Researcher: The target is a copper-binding protein from Vitreimonas sp.: VPQSAEGVGVVRAIDARNNRITIAHEPIPALGWPSMVMAFQVHSADLLTGIAVGNRVNFTLVNHNGQPMVSALQAQR

The starting nanobody, numbered sequentially, is: QVQLVESGGGLVQAGGTLKLSCAASGSTSGIFQMAWYRQAPGKQRELVASIYIGGFINYADSVKGRFTISKDNAENTLYLRMNSLKPEDTAVYYCKAAKSTEYPELEYWGQGTQVTVSS

In silico complex, binder last:
């Protein structure tokens, strides 16, 4: 399993209270993932600053205790 | 709906090996994680091992090096190979699948298979 993988997608929901983000993402070939809608834990609440439902985002996933976790998140322009 | 059916449990002597299977059927598109949990009498259900699609794998510390989780995507079947079994591994083993089609995620559980390890 790669230490990290990059993804792109559109934000469908944000649960800032629980540091979670739901993304409709495009395939992530490095992980063998098809396109899907998936909720991810984010590393810190700071990553959600400036992110809104409907934004297209680039994000980085890392392996956190056997779960994919968003460690970087940035809205596309 | 997703149906999960576990098999492969049984009685084995300490040091022995078992291989559990969990066959997933129904609307299996969108399953992103499968896992094995276990529950011993008088204890809470605990995670044993989990696998996300793409190969994110986690093991409980108590089973690392002895148990191996794997999944056959073509067969939609989750496996747990258990080596060097100890009496403390005695429990009902449950298969879980997590499916995300919308938020929040949906979870499905099997009925469980008994594993008994005698000393």
């Amino acid at each position: 399993v790669p230490q990290s993988a990059e993804g792109v997608g559109v934000v469908r929901a944000i649960d800032a209270r629980n540091n979670r983000i739901t993304i409709a993402h495009e395939p992530i070939p490095a992980l063998g993932w098809p396109s899907m809608v998936m909720a991810f834990q984010v590393h810190s609440a700071d990553l959600l600053t400036g992110i809104a439902v409907g934004n297209r985002v680039n994000f980085t996933l890392v392996n956190h205790n056997g779960q994919p976790m968003v460690s970087a998140l940035q809205a596309q322009r | 709906q997703v149906q999960l059916v576990e098999s492969g449990g049984g009685l084995v002597q300490a040091g022995g090996t078992l291989k559990l299977s969990c066959a997933a059927s129904g609307s299996t598109s969108g399953i992103f994680q499968m896992a094995w949990y276990r529950q011993a009498p008088g204890k809470q259900r605990e995670l044993v091992a989990s696998i996300y699609i793409g190969g994110f794998i986690n093991y409980a510390d108590s089973v690392k090096g002895r148990f191996t989780i794997s999944k056959d995507n073509a067969e939609n079947t989750l496996y747990l190979r258990m080596n060097s079994l100890k009496p403390e591994d005695t429990a009902v083993y449950y298969c879980k699948a997590a499916k995300s089609t919308e938020y929040p995620e949906l979870e499905y559980w099997g009925q469980g298979t008994q594993v008994t390890v005698s000393s």

Modeller: All structures and binding effects here are computed, not measured.

Researcher: The first trial is Gly54Met, in the binder's CDR2. What happens?

Modeller: Gly54 only grazes target Val1, Leu31 and Trp33. The swap is a predicted loss. No reliable pose emerges, perhaps because this loop needs glycine's small size or flexibility.

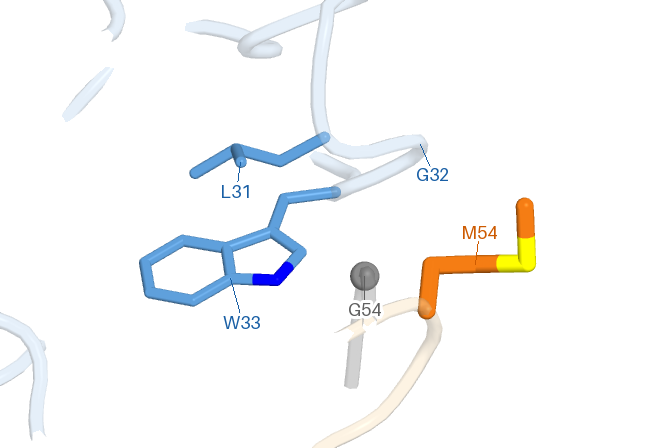
Gly54Met beside target Leu31, Gly32 and Trp33, with the old side chain gray, the new orange and the target blue. Each close-up shows one of several predicted models, with close polar atoms joined by dashes; some don't hold up in repeat predictions, and the text doesn't count them.

Researcher: What about Phe32Tyr in CDR1 with Thr101Gly in CDR3?

Modeller: Phe32 rests on target Met36 and Met38, while Thr101 skims Val37. The calculation strongly favors the pair, which becomes the parent, the design later swaps build on. Tyr32 keeps Met38 and hydrogen-bonds to the target's Ala39 backbone, while Gly101 makes little contact. The added hydroxyl plausibly helps, though either swap could contribute.

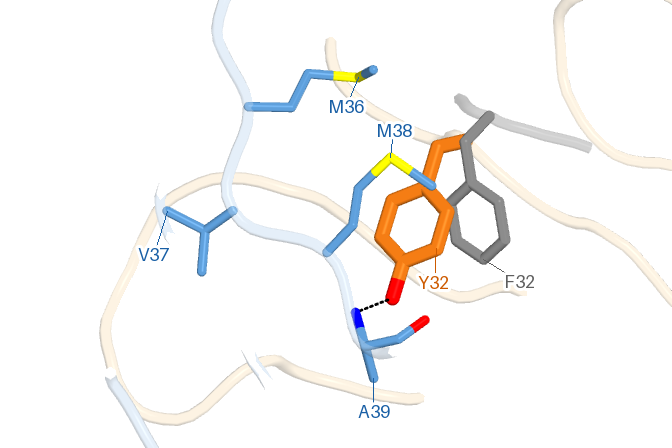
Phe32Tyr beside target Met36, Met38 and Ala39.

Researcher: And Tyr32His with Ser50Asp in CDR2?

Modeller: Tyr32 holds target Met38 and Ala39, and Ser50 scarcely reaches Gln67. This trial is disfavored. Asp50 hydrogen-bonds to Gln67, but His32 lacks the Ala39 bond, which may matter more.

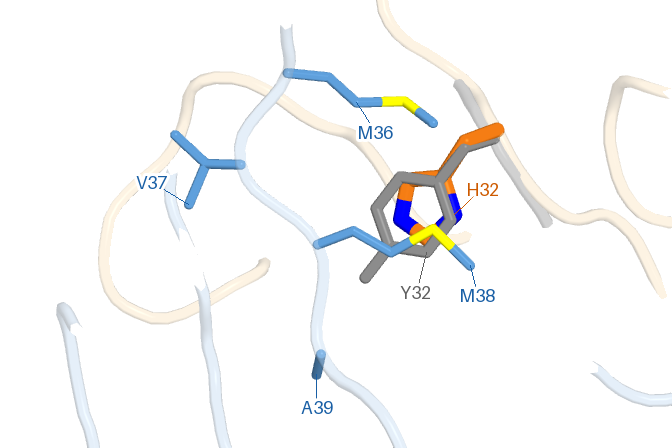
Tyr32His beside target Met38 and Ala39.

Researcher: What does Ile57Thr do in CDR2?

Modeller: Ile57 shares a backbone-to-backbone hydrogen bond with target Gly66. The predicted loss is large. Thr57 has no lasting contact, and the binder also loses Tyr32's bond to target Ala39 and Ser100's packing against Met36. Isoleucine may support the loop shape that aligns these contacts.

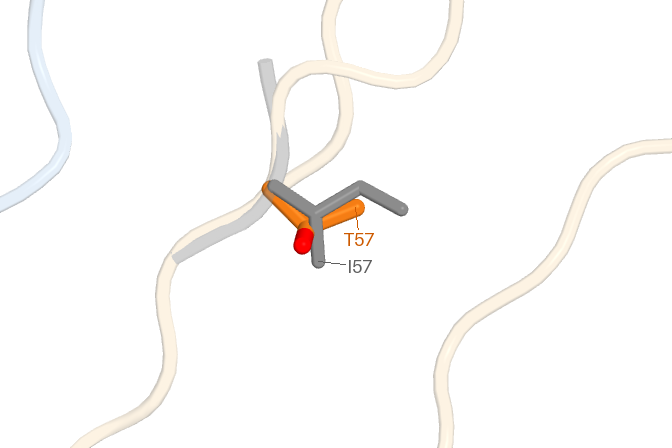
Ile57Thr, with no target residue near enough to draw.

Researcher: How about Tyr52Thr and Asn58Leu, in the same loop?

Modeller: Tyr52 lies against target Met38 and Pro68. Asn58 nestles along target Asn65 to Gln67, hydrogen-bonding to Gln67 and the Asn65 backbone. Together the swaps are strongly disfavored, and the pose is uncertain. Threonine's shorter reach and leucine's lack of hydrogen-bonding groups could both hurt.

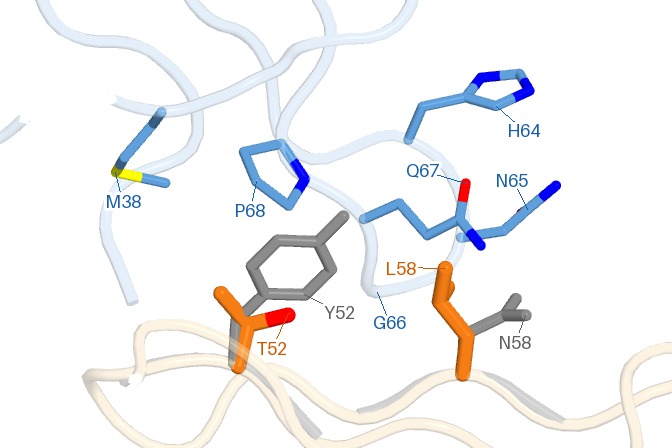
Tyr52Thr and Asn58Leu, overlaid on the parent's pose, with target Met38 and His64 to Pro68.

Researcher: And Gly54Pro with Phe56His?

Modeller: Gly54 brushes target Val1 and Trp33, whereas Phe56, also in CDR2, sits among target Val1, Leu31, Trp33, Asn63 and Gly66 to Pro68. The result is a large predicted loss, without a dependable pose. Proline may strain the loop, and histidine may be too polar for this partly hydrophobic patch.

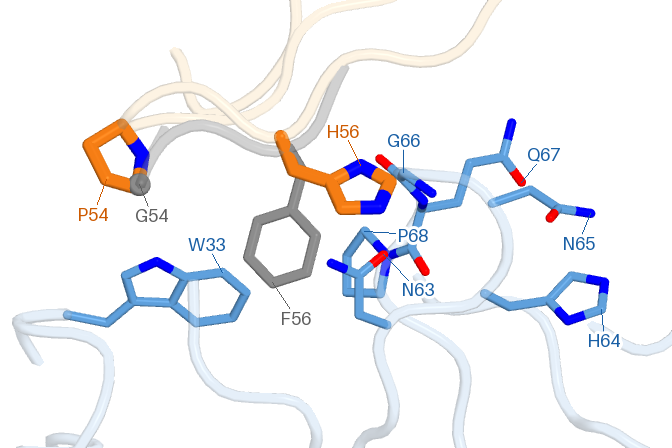
Gly54Pro and Phe56His, overlaid on the parent's pose, with target Trp33 and Asn63 to Pro68.

Researcher: What comes of Tyr32Trp with Phe56Tyr?

Modeller: Tyr32 engages target Met38 and Ala39, and Phe56 occupies that patch around Leu31 and Pro68. The calculation disfavors the pair. The binder shifts: Trp32 meets target Met36, Met38 and Pro68, while Tyr56 meets Val1, Pro2 and Leu31 and bonds to the Ala30 backbone. Other hydrogen bonds form, but those from binder positions 32 and 57 disappear. The larger side chains may not fit the parent's arrangement.

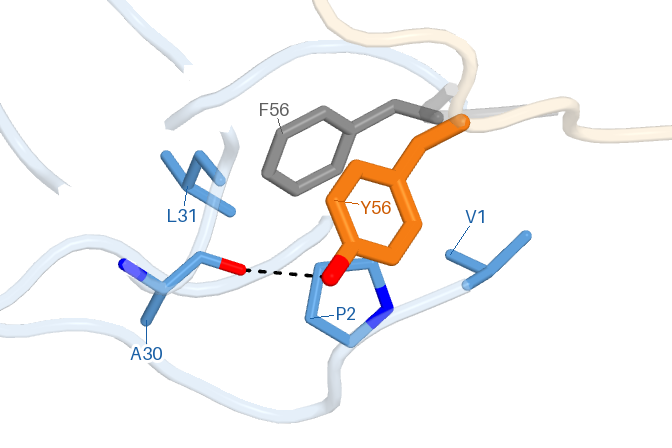
Phe56Tyr in the variant's pose, with target Val1, Pro2, Ala30 and Leu31.

Researcher: In CDR3, what about Ser100Trp and Glu105Ile?

Modeller: Ser100 touches target Met36 and hydrogen-bonds to the Val37 backbone, and Glu105 leans on Ala39. This combination is heavily disfavored. It cannot be placed reliably, possibly because tryptophan crowds a close approach to the target strand.

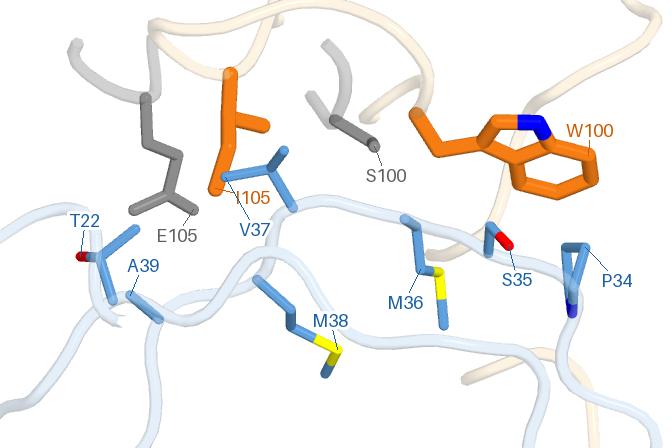
Ser100Trp and Glu105Ile beside target Thr22 and Pro34 to Ala39.

Researcher: And Phe56Gly alone?

Modeller: Phe56 spans the target patch from Leu31 and Trp33 to Pro68. Removing its ring brings a large predicted loss and leaves no trustworthy pose. The ring probably serves as an anchor, though glycine may also loosen the loop.

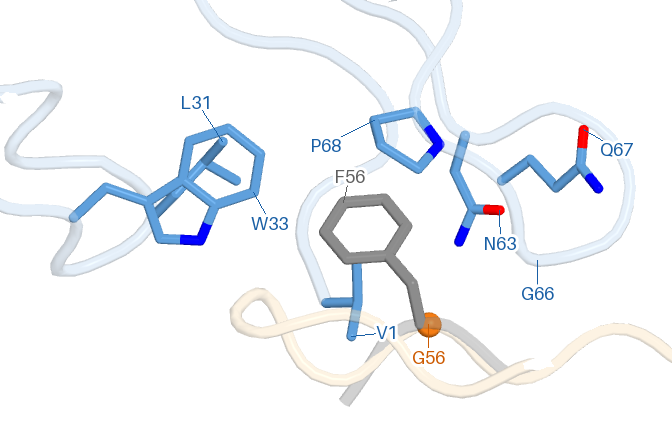
Phe56Gly, overlaid on the parent's pose, with target Leu31, Trp33 and Pro68.

Researcher: How do Tyr32Asn and Ile53Phe fare?

Modeller: Tyr32 contacts target Met38 and Ala39, while Ile53 in CDR2 rests against Trp33 and Met36. The calculation strongly disfavors them, and the pose is unresolved. Asparagine may be too short, or phenylalanine too bulky.

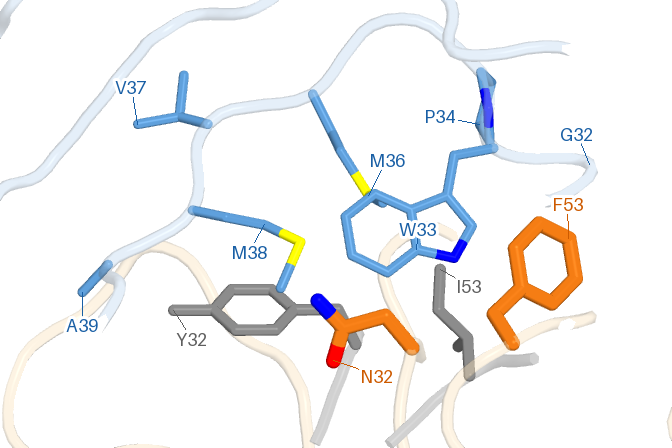
Tyr32Asn and Ile53Phe beside target Trp33, Met36, Met38 and Ala39.

Researcher: What about Glu102Asp with Glu105Val in CDR3?

Modeller: Glu102 has no persistent contact, and Glu105 touches target Ala39. This is a predicted gain and becomes the parent. Neither new residue holds the target steadily, while binder Tyr32 picks up target Met36 and binder Tyr52 leaves Met38. These contacts do not clearly explain the gain.

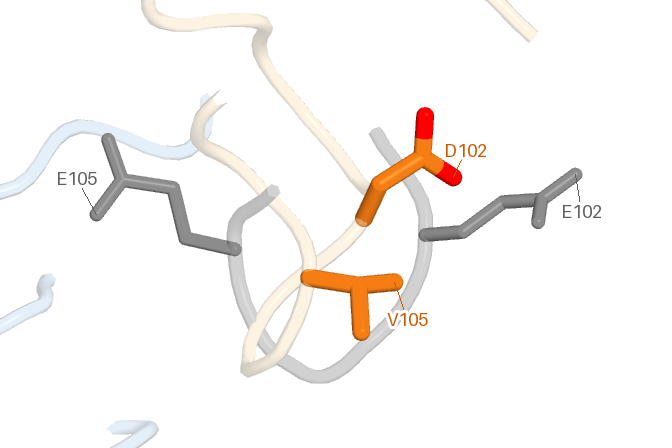
Glu102Asp and Glu105Val, with no target residue near enough to draw.

Researcher: And Gly30Pro in CDR1 with Tyr103Arg in CDR3?

Modeller: Gly30 grazes target Met36, and Tyr103 lies on Ala13. The pair is disfavored. Neither replacement keeps a stable contact, and binder Tyr32 loses Met36. Lost aromatic packing or a stiffer CDR1 could be responsible.

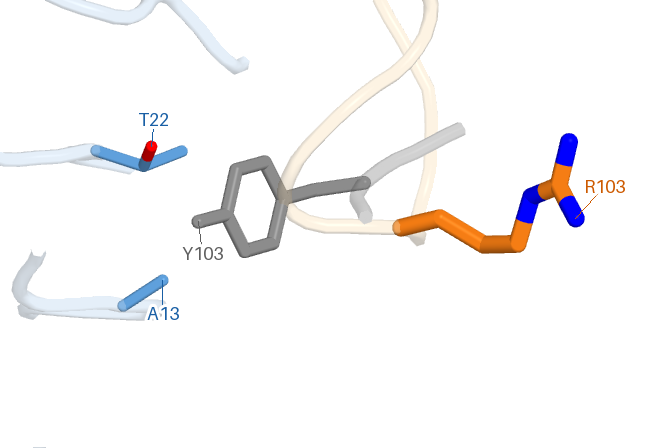
Tyr103Arg beside target Ala13 and Thr22.

Researcher: What does Pro104Tyr do?

Modeller: Pro104, in CDR3, makes no consistent target contact. The swap gives a large predicted gain and is carried forward. Tyr104 only brushes target Arg12 and Val37, but binder Ser100 now packs against Val37, and binder Tyr103 gains a backbone hydrogen bond with Arg12. Binder Ile53 gives up Met36. Replacing proline may free the loop to seat neighboring residues better.

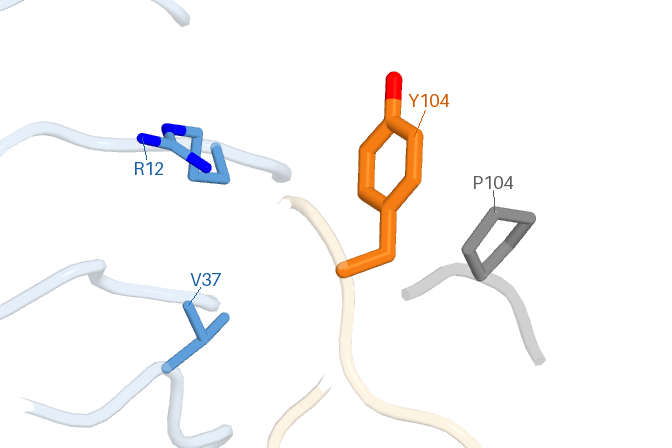
Pro104Tyr in the variant's pose, with target Arg12 and Val37.

Researcher: On that parent, what about Tyr32Asn with Ile53Leu?

Modeller: Tyr32 covers target Met36 and Met38 and bonds to Ala39. Ile53 touches target Trp33 and Met38, with a backbone hydrogen bond to Trp33. The predicted loss is large. Leu53 keeps Trp33 and trades Met38 for Met36, while Asn32 keeps both methionines but misses Ala39. That missing bond may contribute, as may a lost salt bridge between binder Glu107 and target Arg20.

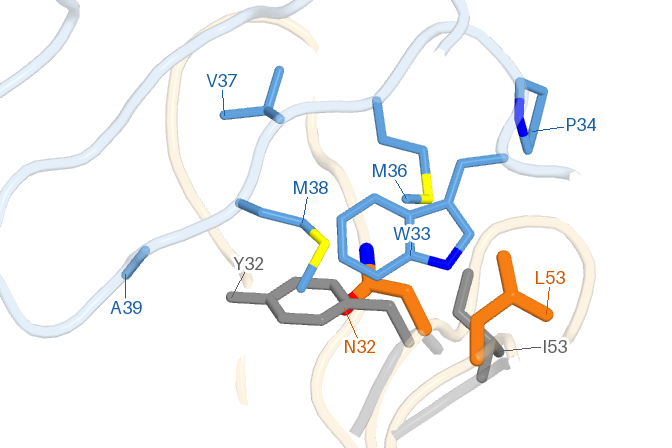
Tyr32Asn and Ile53Leu beside target Trp33 and Met36 to Ala39.

Researcher: And Tyr32His by itself?

Modeller: Tyr32 again starts on target Met36, Met38 and Ala39. The calculation disfavors histidine. It retains both methionines, but the Ala39 bond and binder Glu107's salt bridge vanish. This single swap suggests that tyrosine's reach to the target backbone matters beyond ring packing.

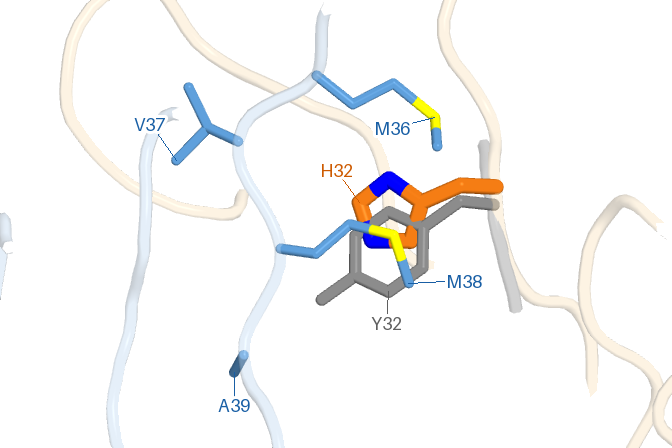
Tyr32His beside target Met36, Met38 and Ala39.

Researcher: How about Tyr32Phe with Gly101Phe?

Modeller: Tyr32 has those same contacts, and Gly101 just reaches target Val37. A large predicted loss follows. Phe32 keeps the methionines without the hydrogen bond, Phe101 finds no steady partner, and binder Val105 loses a contact it has with target Ala39 in this parent. The missing hydroxyl and the added bulk are both plausible causes.

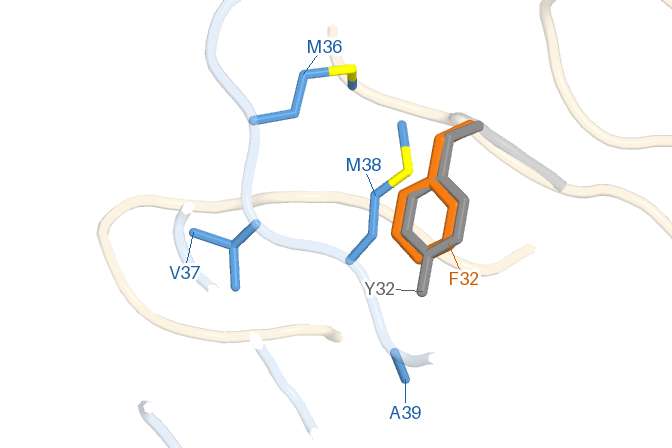
Tyr32Phe beside target Met36, Met38 and Ala39.

Researcher: Which design comes out best overall?

Modeller: The one carrying Phe32Tyr, Thr101Gly, Glu102Asp, Pro104Tyr and Glu105Val, which the calculation strongly favors over the start, with a confidently predicted interface: QVQLVESGGGLVQAGGTLKLSCAASGSTSGIYQMAWYRQAPGKQRELVASIYIGGFINYADSVKGRFTISKDNAENTLYLRMNSLKPEDTAVYYCKAAKSGDYYVLEYWGQGTQVTVSS

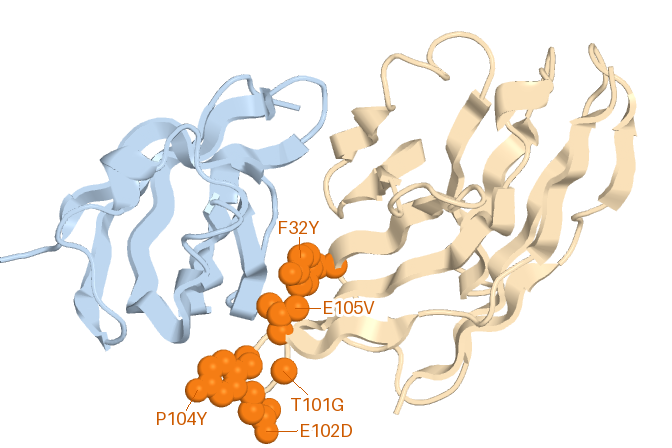
The final complex, with the target pale blue, the binder pale orange and the side chains that differ from the start as orange spheres.

Researcher: So what does this target want from a binder?

Modeller: The predictions favor hydrophobic packing combined with hydrogen bonds to the target's backbone. Binder position 32 suits tyrosine, which covers target Met36 and Met38 while reaching Ala39. In CDR2, single swaps support Phe56, against the target's Leu31, Trp33 and Pro68 patch, and Ile57, whose backbone pairs with target Gly66. The binder's aromatic Tyr52, aliphatic Ile53 and polar Asn58 complete that face, though their evidence comes from paired swaps.

In CDR3, the favored design has small Ser100 and Gly101 near target Val37, Tyr103 on target Arg12, and tyrosine instead of proline at 104. Val105 lies along target Val37 to Ala39, and acidic Glu107 pairs with target Arg20.

The predictions argue against removing the ring at binder position 56, giving up the hydrogen bond at 32, or putting methionine at 54 or threonine at 57. Less certainly, they discourage proline at 54 and bulky rings at 53, 100 and 101.